Side-chain replacements in a minibinder against the Rho-binding antiterminator

The target is the Rho-binding antiterminator from Gammaproteobacteria.

Target sequence: MSNILRCDLHDYLEIACLYQYQTTLVLSSGEQYSGVPKTTITKNRDGVKYEVLVVDCEGGQVKEIELLRLKSMHVETPHAKFTDVSFI

Starting binder sequence: EPARAELLRRRGNRSIYLFQDNGREWFVVVEDGEYRYSRFEDGKLRPYSRPPSSDFYRLIREAR

All structures and binding outcomes here are computed predictions, and none has been measured in an experiment.

What happens when the starting binder, the first baseline, receives Arg9→Asp and Leu18→Arg? The mutant is predicted to bind about as well, so the baseline stays. On the binder's first strand, Arg9 forms a salt bridge with target Glu14 and rests against target Leu18. Asp keeps only the latter contact. Meanwhile, the new Arg18 hydrogen-bonds to target Tyr19 and binder Arg11 pairs with Glu14, which may offset the lost bridge.

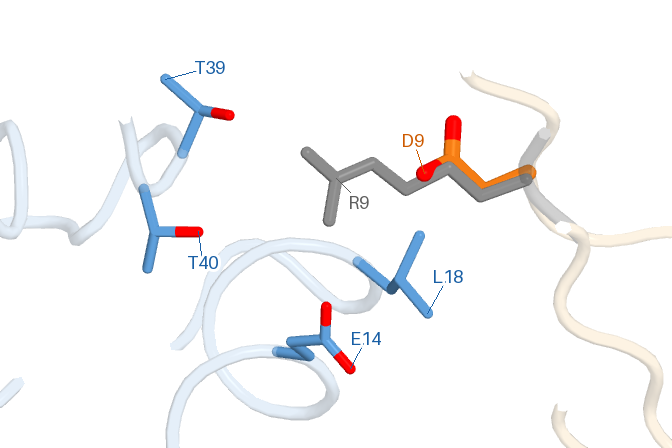
Arg9→Asp is shown near target Glu14, Leu18, Thr39 and Thr40, with the old side chain gray, the new one orange and target residues blue. Each close-up shows one of several predicted models, with close polar atoms joined by dashes; the description keeps to bonds found in a majority of the models.

How does the binder respond to Val29→Ala with Phe40→Leu? Predicted affinity is essentially unchanged, and neither replacement is kept. Val29 only grazes target Asp11, so Ala gives up little. Phe40, on the fourth strand, lies against target Tyr12, Ile15, Lys81 and Phe82, whereas the smaller Leu reaches only Lys81. The aromatic ring appears dispensable despite its broad contact.

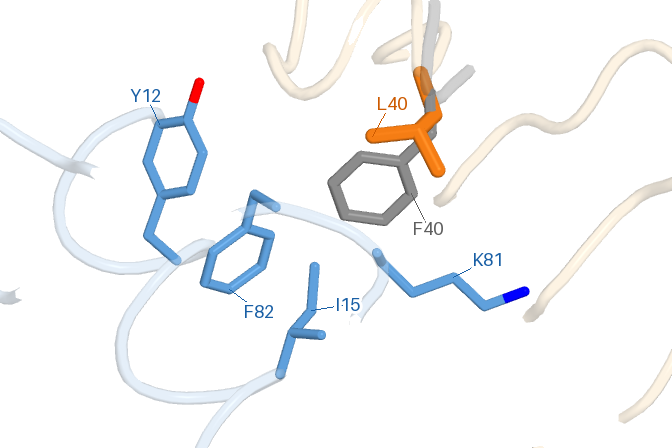
Phe40→Leu is shown beside target Tyr12, Ile15, Lys81 and Phe82.

What follows from combining Arg9→Gln and Arg36→Glu? The pair is expected to reduce affinity and is dropped. Gln9 still touches target Leu18 but loses the salt bridge to target Glu14. On the fourth strand, Arg36 pairs with target Asp11, while Glu makes no lasting contact. Putting a negative charge near an acidic helix is a plausible cost, but this mutant cannot separate the two effects.

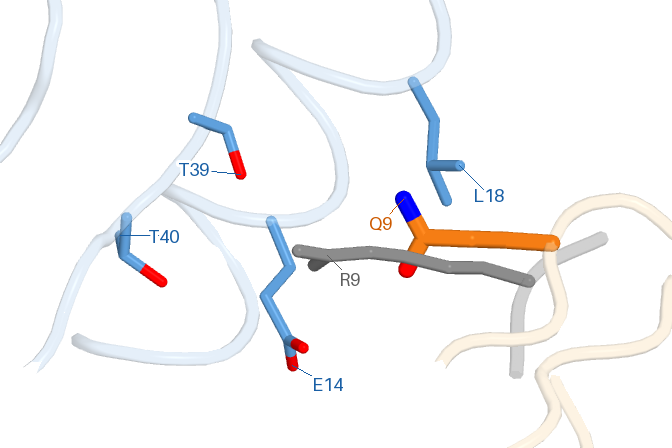
Arg9→Gln is shown with target Glu14, Leu18, Thr39 and Thr40.

What does Gly43→Leu do on its own? It is predicted to diminish binding sharply, and Gly stays. This loop residue lightly brushes target Tyr12, Lys81 and Phe82, and with Leu there the complex cannot be modelled with confidence. Glycine fits tight spaces and allows backbone angles that other residues resist, so Leu may crowd the target or distort the turn.

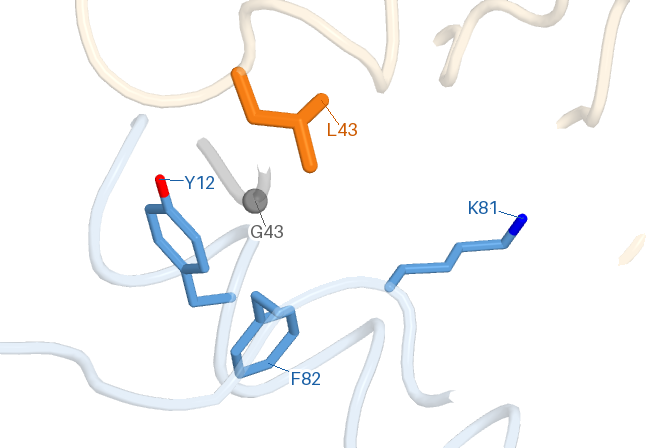
Gly43→Leu is shown near target Tyr12, Lys81 and Phe82, with the mutant laid onto the baseline's pose.

How do Arg11→Phe and Arg36→Gln fare together? This mutant is a much poorer predicted binder and is set aside. In the baseline, Arg11 hydrogen-bonds to target Thr39 and Thr40, including the backbone of Thr40, and Arg36 pairs with target Asp11. The mutant has no reliable pose to inspect. Phe cannot donate those hydrogen bonds and Gln cannot form a salt bridge, so either could be responsible.

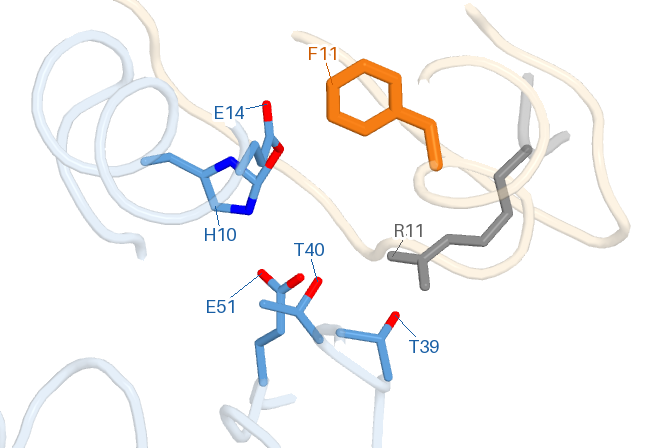
Arg11→Phe is shown among target His10, Glu14, Thr39, Thr40 and Glu51.

What about Arg11→Glu together with Arg14→Phe? Binding is predicted to stay about level, and the baseline is retained. Glu11 gives up the hydrogen bonds to the target threonines, suggesting that they are not essential. On the second strand, Arg14 forms salt bridges with target Asp11 and Glu14, while Phe simply leans on Glu14. Its broad ring, along with a new contact between binder Arg36 and target Cys7, may compensate.

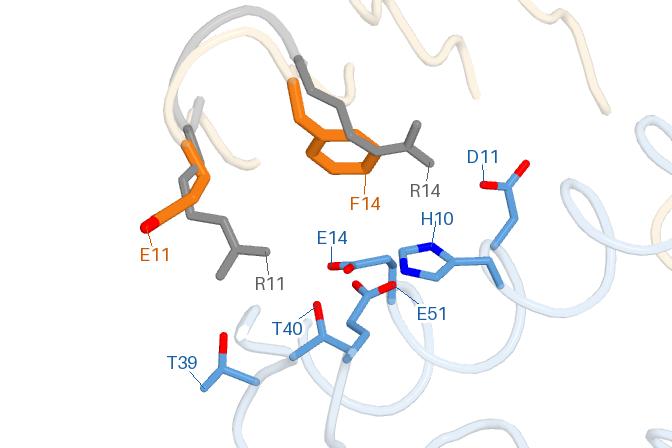
Arg14→Phe and Arg11→Glu are shown with target His10, Asp11, Glu14, Thr39, Thr40 and Glu51.

What is the effect of Val30→Glu and Lys44→Arg? Together they are expected to enhance affinity, and this mutant becomes the baseline. Neither Val nor Glu at position 30 holds a contact with the target, and Arg44 skims target Tyr12 just as Lys does. Elsewhere, binder Leu45 gains contact with target Asp11 and binder Phe40 leaves target Phe82. These small shifts do not explain the gain.

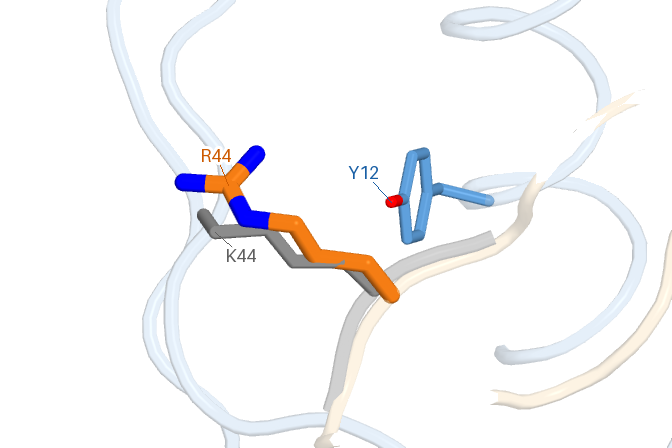
Lys44→Arg is shown next to target Tyr12.

With Glu30 and Arg44 in place, what does Phe27→Leu change? It is expected neither to help nor to hurt, so Phe remains. From the third strand, either side chain sits against target Asp11 and Ile15, although the mutant loses the contact between binder Leu45 and Ile15. A nonpolar side chain seems sufficient here, with or without a ring.

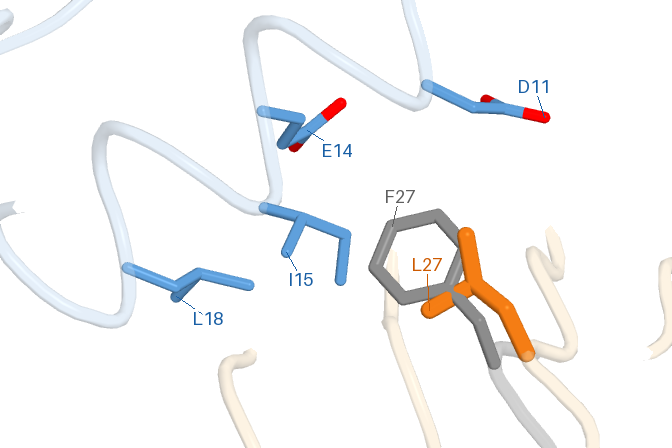
Phe27→Leu is shown facing target Asp11, Glu14, Ile15 and Leu18.

How does Arg36→Lys compare with the baseline? The two are predicted to bind about equally, and Arg is kept. Lys does not hold the salt bridge to target Asp11, and other contacts rearrange, with binder Phe27 trading Asp11 for target Tyr19. A positive charge near the acidic helix may be enough even without a fixed pairing.

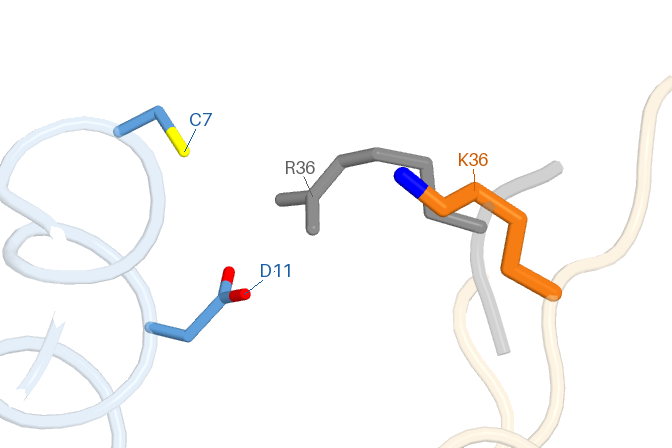
Arg36→Lys is shown near target Cys7 and Asp11.

What comes of Phe27→Asp plus Leu45→Trp? The mutant is predicted to bind far worse and is discarded. In the baseline, both positions cover target Asp11 and Ile15. Leu45, on the fifth strand, also nestles against target Tyr12 and hydrogen-bonds to it through the backbone. No dependable pose emerges for the mutant. Asp would bring a negative charge to a partly acidic, partly nonpolar patch, and Trp may be too bulky.

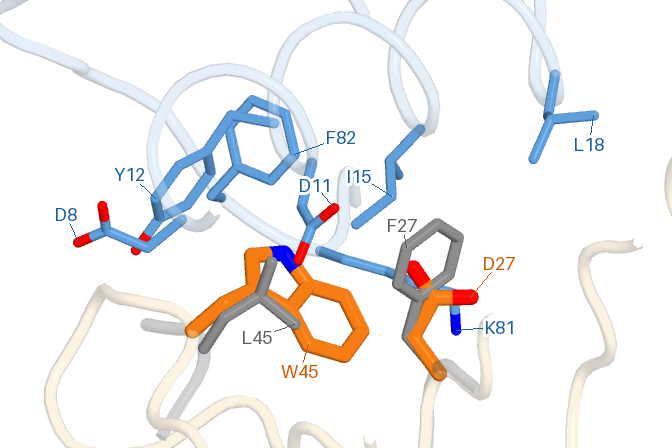
Leu45→Trp and Phe27→Asp are shown with target Asp8, Asp11, Tyr12, Ile15, Leu18, Lys81 and Phe82, the mutant laid onto the baseline's pose.

And if Ile16→Tyr accompanies Leu45→Trp? This combination is expected to hurt greatly, leaving the baseline as it is. Ile16, on the second strand, lies against target Glu14 and Leu18, and Leu45 against target Asp11, Tyr12 and Ile15. Both replacements add bulk, and the mutant's placement is uncertain. Trp45 is a shared suspect in this loss and the previous one, though neither isolates it.

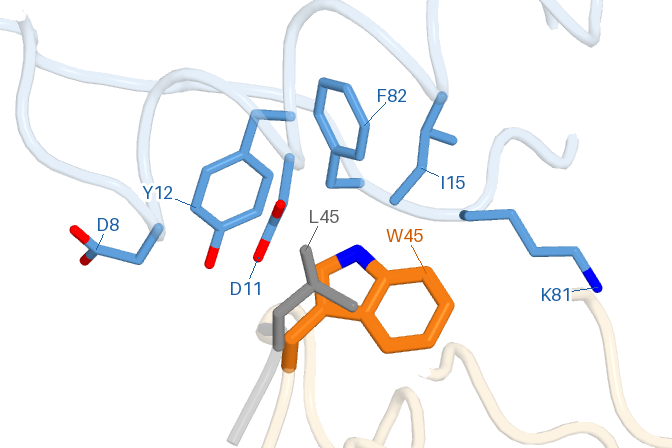
Leu45→Trp is shown among target Asp8, Asp11, Tyr12, Ile15, Lys81 and Phe82.

What does Arg36→Gln do alone? It is expected to reduce affinity substantially, so Arg stays. The salt bridge to target Asp11 disappears, and binder Phe27 moves from Asp11 toward target Tyr19 and Lys81. Lys36 also lacks the bridge yet is tolerated, which points to positive charge as the useful feature. That fits the earlier losses in mutants carrying Gln36 or Glu36.

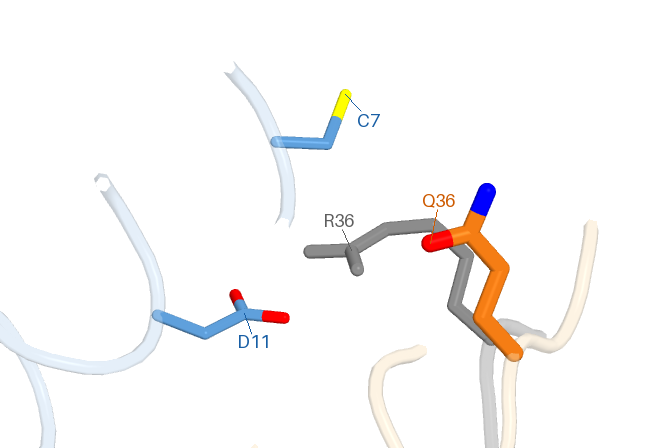
Arg36→Gln is shown beside target Cys7 and Asp11.

Where do Phe40→Leu and Arg44→Leu lead? The pair is predicted to boost binding and gives the new baseline. Leu40 keeps the contact that Phe makes with target Lys81 but lets go of target Ile15, while Leu44, like Arg, only grazes target Tyr12. Binder Phe27 leaves target Asp11 for Tyr19 and Lys81, but the same shift occurs with Gln36, so the contacts offer no clear explanation. Neither replacement can take sole credit.

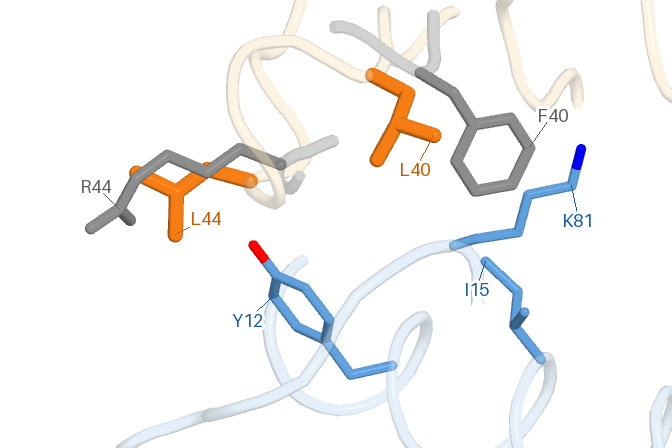
Phe40→Leu and Arg44→Leu are shown with target Tyr12, Ile15 and Lys81.

On this baseline, what is the effect of Arg9→Gln alone? The mutant is a far better predicted binder and takes over as the baseline. Gln gives up the salt bridge to target Glu14, keeps touching target Leu18, and the whole pose shifts. Binder Ile16 moves from Glu14 onto target Ile15, binder Phe27 reaches target Phe82, and binder Arg14 rests on Glu14 instead of pairing with it.

Releasing the Arg9 bridge may let the sheet settle more favorably. Losing it is not enough in every setting, however: the earlier mutant with Asp9 and Arg18 shows no predicted gain, and the one with Gln9 and Glu36 shows a loss.

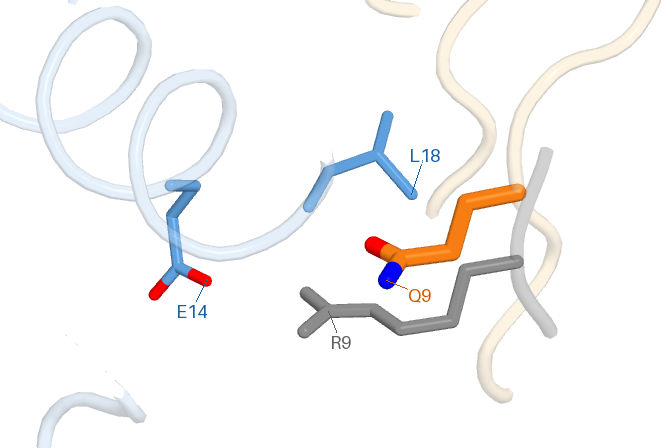
Arg9→Gln is shown next to target Glu14 and Leu18.

What happens with Val29→Asn and Gly43→Gln? They are predicted to diminish binding severely and are not carried forward. In the current baseline, Val29 presses on target Asp11, and the Gly43 backbone hydrogen-bonds to target Thr83 and Asp84. The mutant's pose shifts: Asn29 barely reaches Asp11 and Glu14, Gln43 leans on target Phe82 without those hydrogen bonds, and binder Arg14 swaps its Asp11 salt bridge for one with Glu14. Given the result with Leu43, losing Gly is the likelier cause, though Asn29 may contribute.

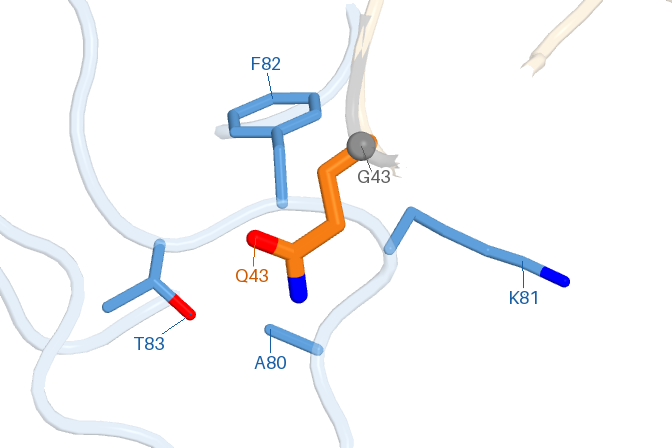
Gly43→Gln is shown near target Ala80, Lys81, Phe82 and Thr83, with the old binder laid onto the new pose.

How does the binder take Arg14→Ala? It is predicted to bind much worse, and Arg is retained. Arg14 pairs with target Asp11 and lies along target Glu14. Ala is too short for either role, and the modelled complex becomes unreliable. Because Phe14 is tolerated alongside Glu11 in an earlier baseline, the loss may reflect missing bulk as well as missing charge.

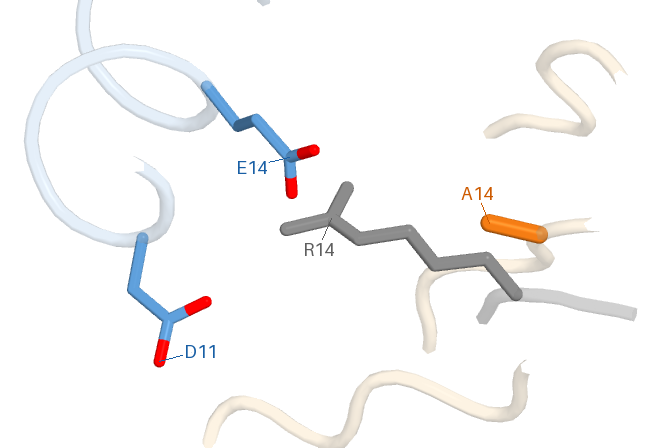
Arg14→Ala is shown facing target Asp11 and Glu14.

What results from Arg36→Glu with Leu45→Tyr? The pair is expected to reduce affinity heavily, so the baseline stands. Arg36 touches target Cys7 and pairs with target Asp11, while Leu45 sits against target Tyr12 and Phe82. The mutant yields no trustworthy pose. Charge repulsion at position 36 and crowding at position 45 are both plausible.

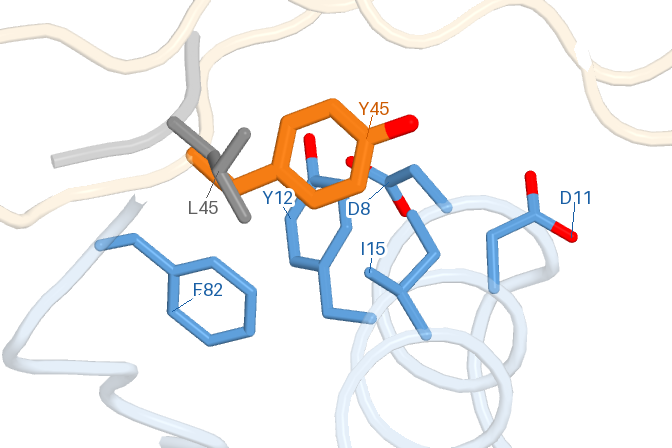
Leu45→Tyr is shown with target Asp8, Asp11, Tyr12, Ile15 and Phe82, the mutant laid onto the baseline's pose.

The best design overall carries Arg9→Gln, Val30→Glu, Phe40→Leu and Lys44→Leu, the last by way of Arg. It is predicted to bind far better than the starting binder, with a confidently modelled interface.

Final binder sequence: EPARAELLQRRGNRSIYLFQDNGREWFVVEEDGEYRYSRLEDGLLRPYSRPPSSDFYRLIREAR

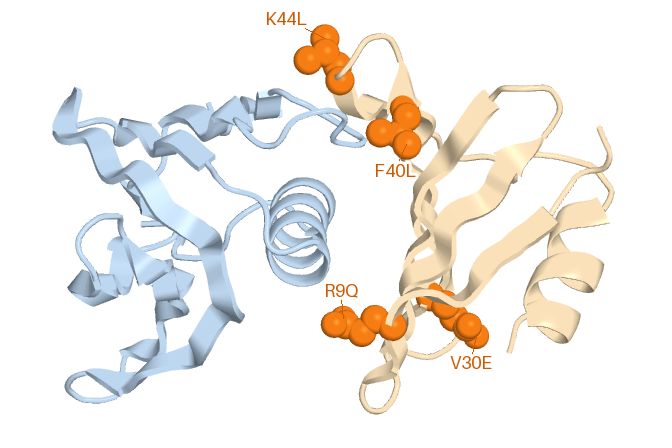
The final complex is shown with the target pale blue, the binder pale orange and the side chains that differ from the start as orange spheres.

What, then, does this target want from a binder? The predictions favor positive charge near target Asp11, supplied by binder Arg14 and Arg36. Position 36 accepts Lys, and position 14 seems to need a large side chain. At position 9, neutral Gln is favored over Arg in the final setting, so a salt bridge is not automatically an asset.

They also favor nonpolar cover for the neighboring surface: binder Leu8 on target Leu18, Ile16 on target Ile15, Phe27 across target Ile15, Tyr19, Lys81 and Phe82, Leu40 on target Lys81 and Phe82, and Leu45 on target Tyr12 and Phe82. Binder Gly43 lets the loop backbone meet target Thr83 and Asp84, with binder Leu44 against Asp84. Binder Glu25 pairs with target Lys81 and binder Ser38 hydrogen-bonds to target Tyr12, though neither is varied here.

The predictions argue against replacing Gly43, shrinking Arg14 to Ala or removing the positive charge at position 36. Large aromatics at positions 16 and 45 and Asp at position 27 also look unfavorable, with less certainty because each appears only alongside another replacement.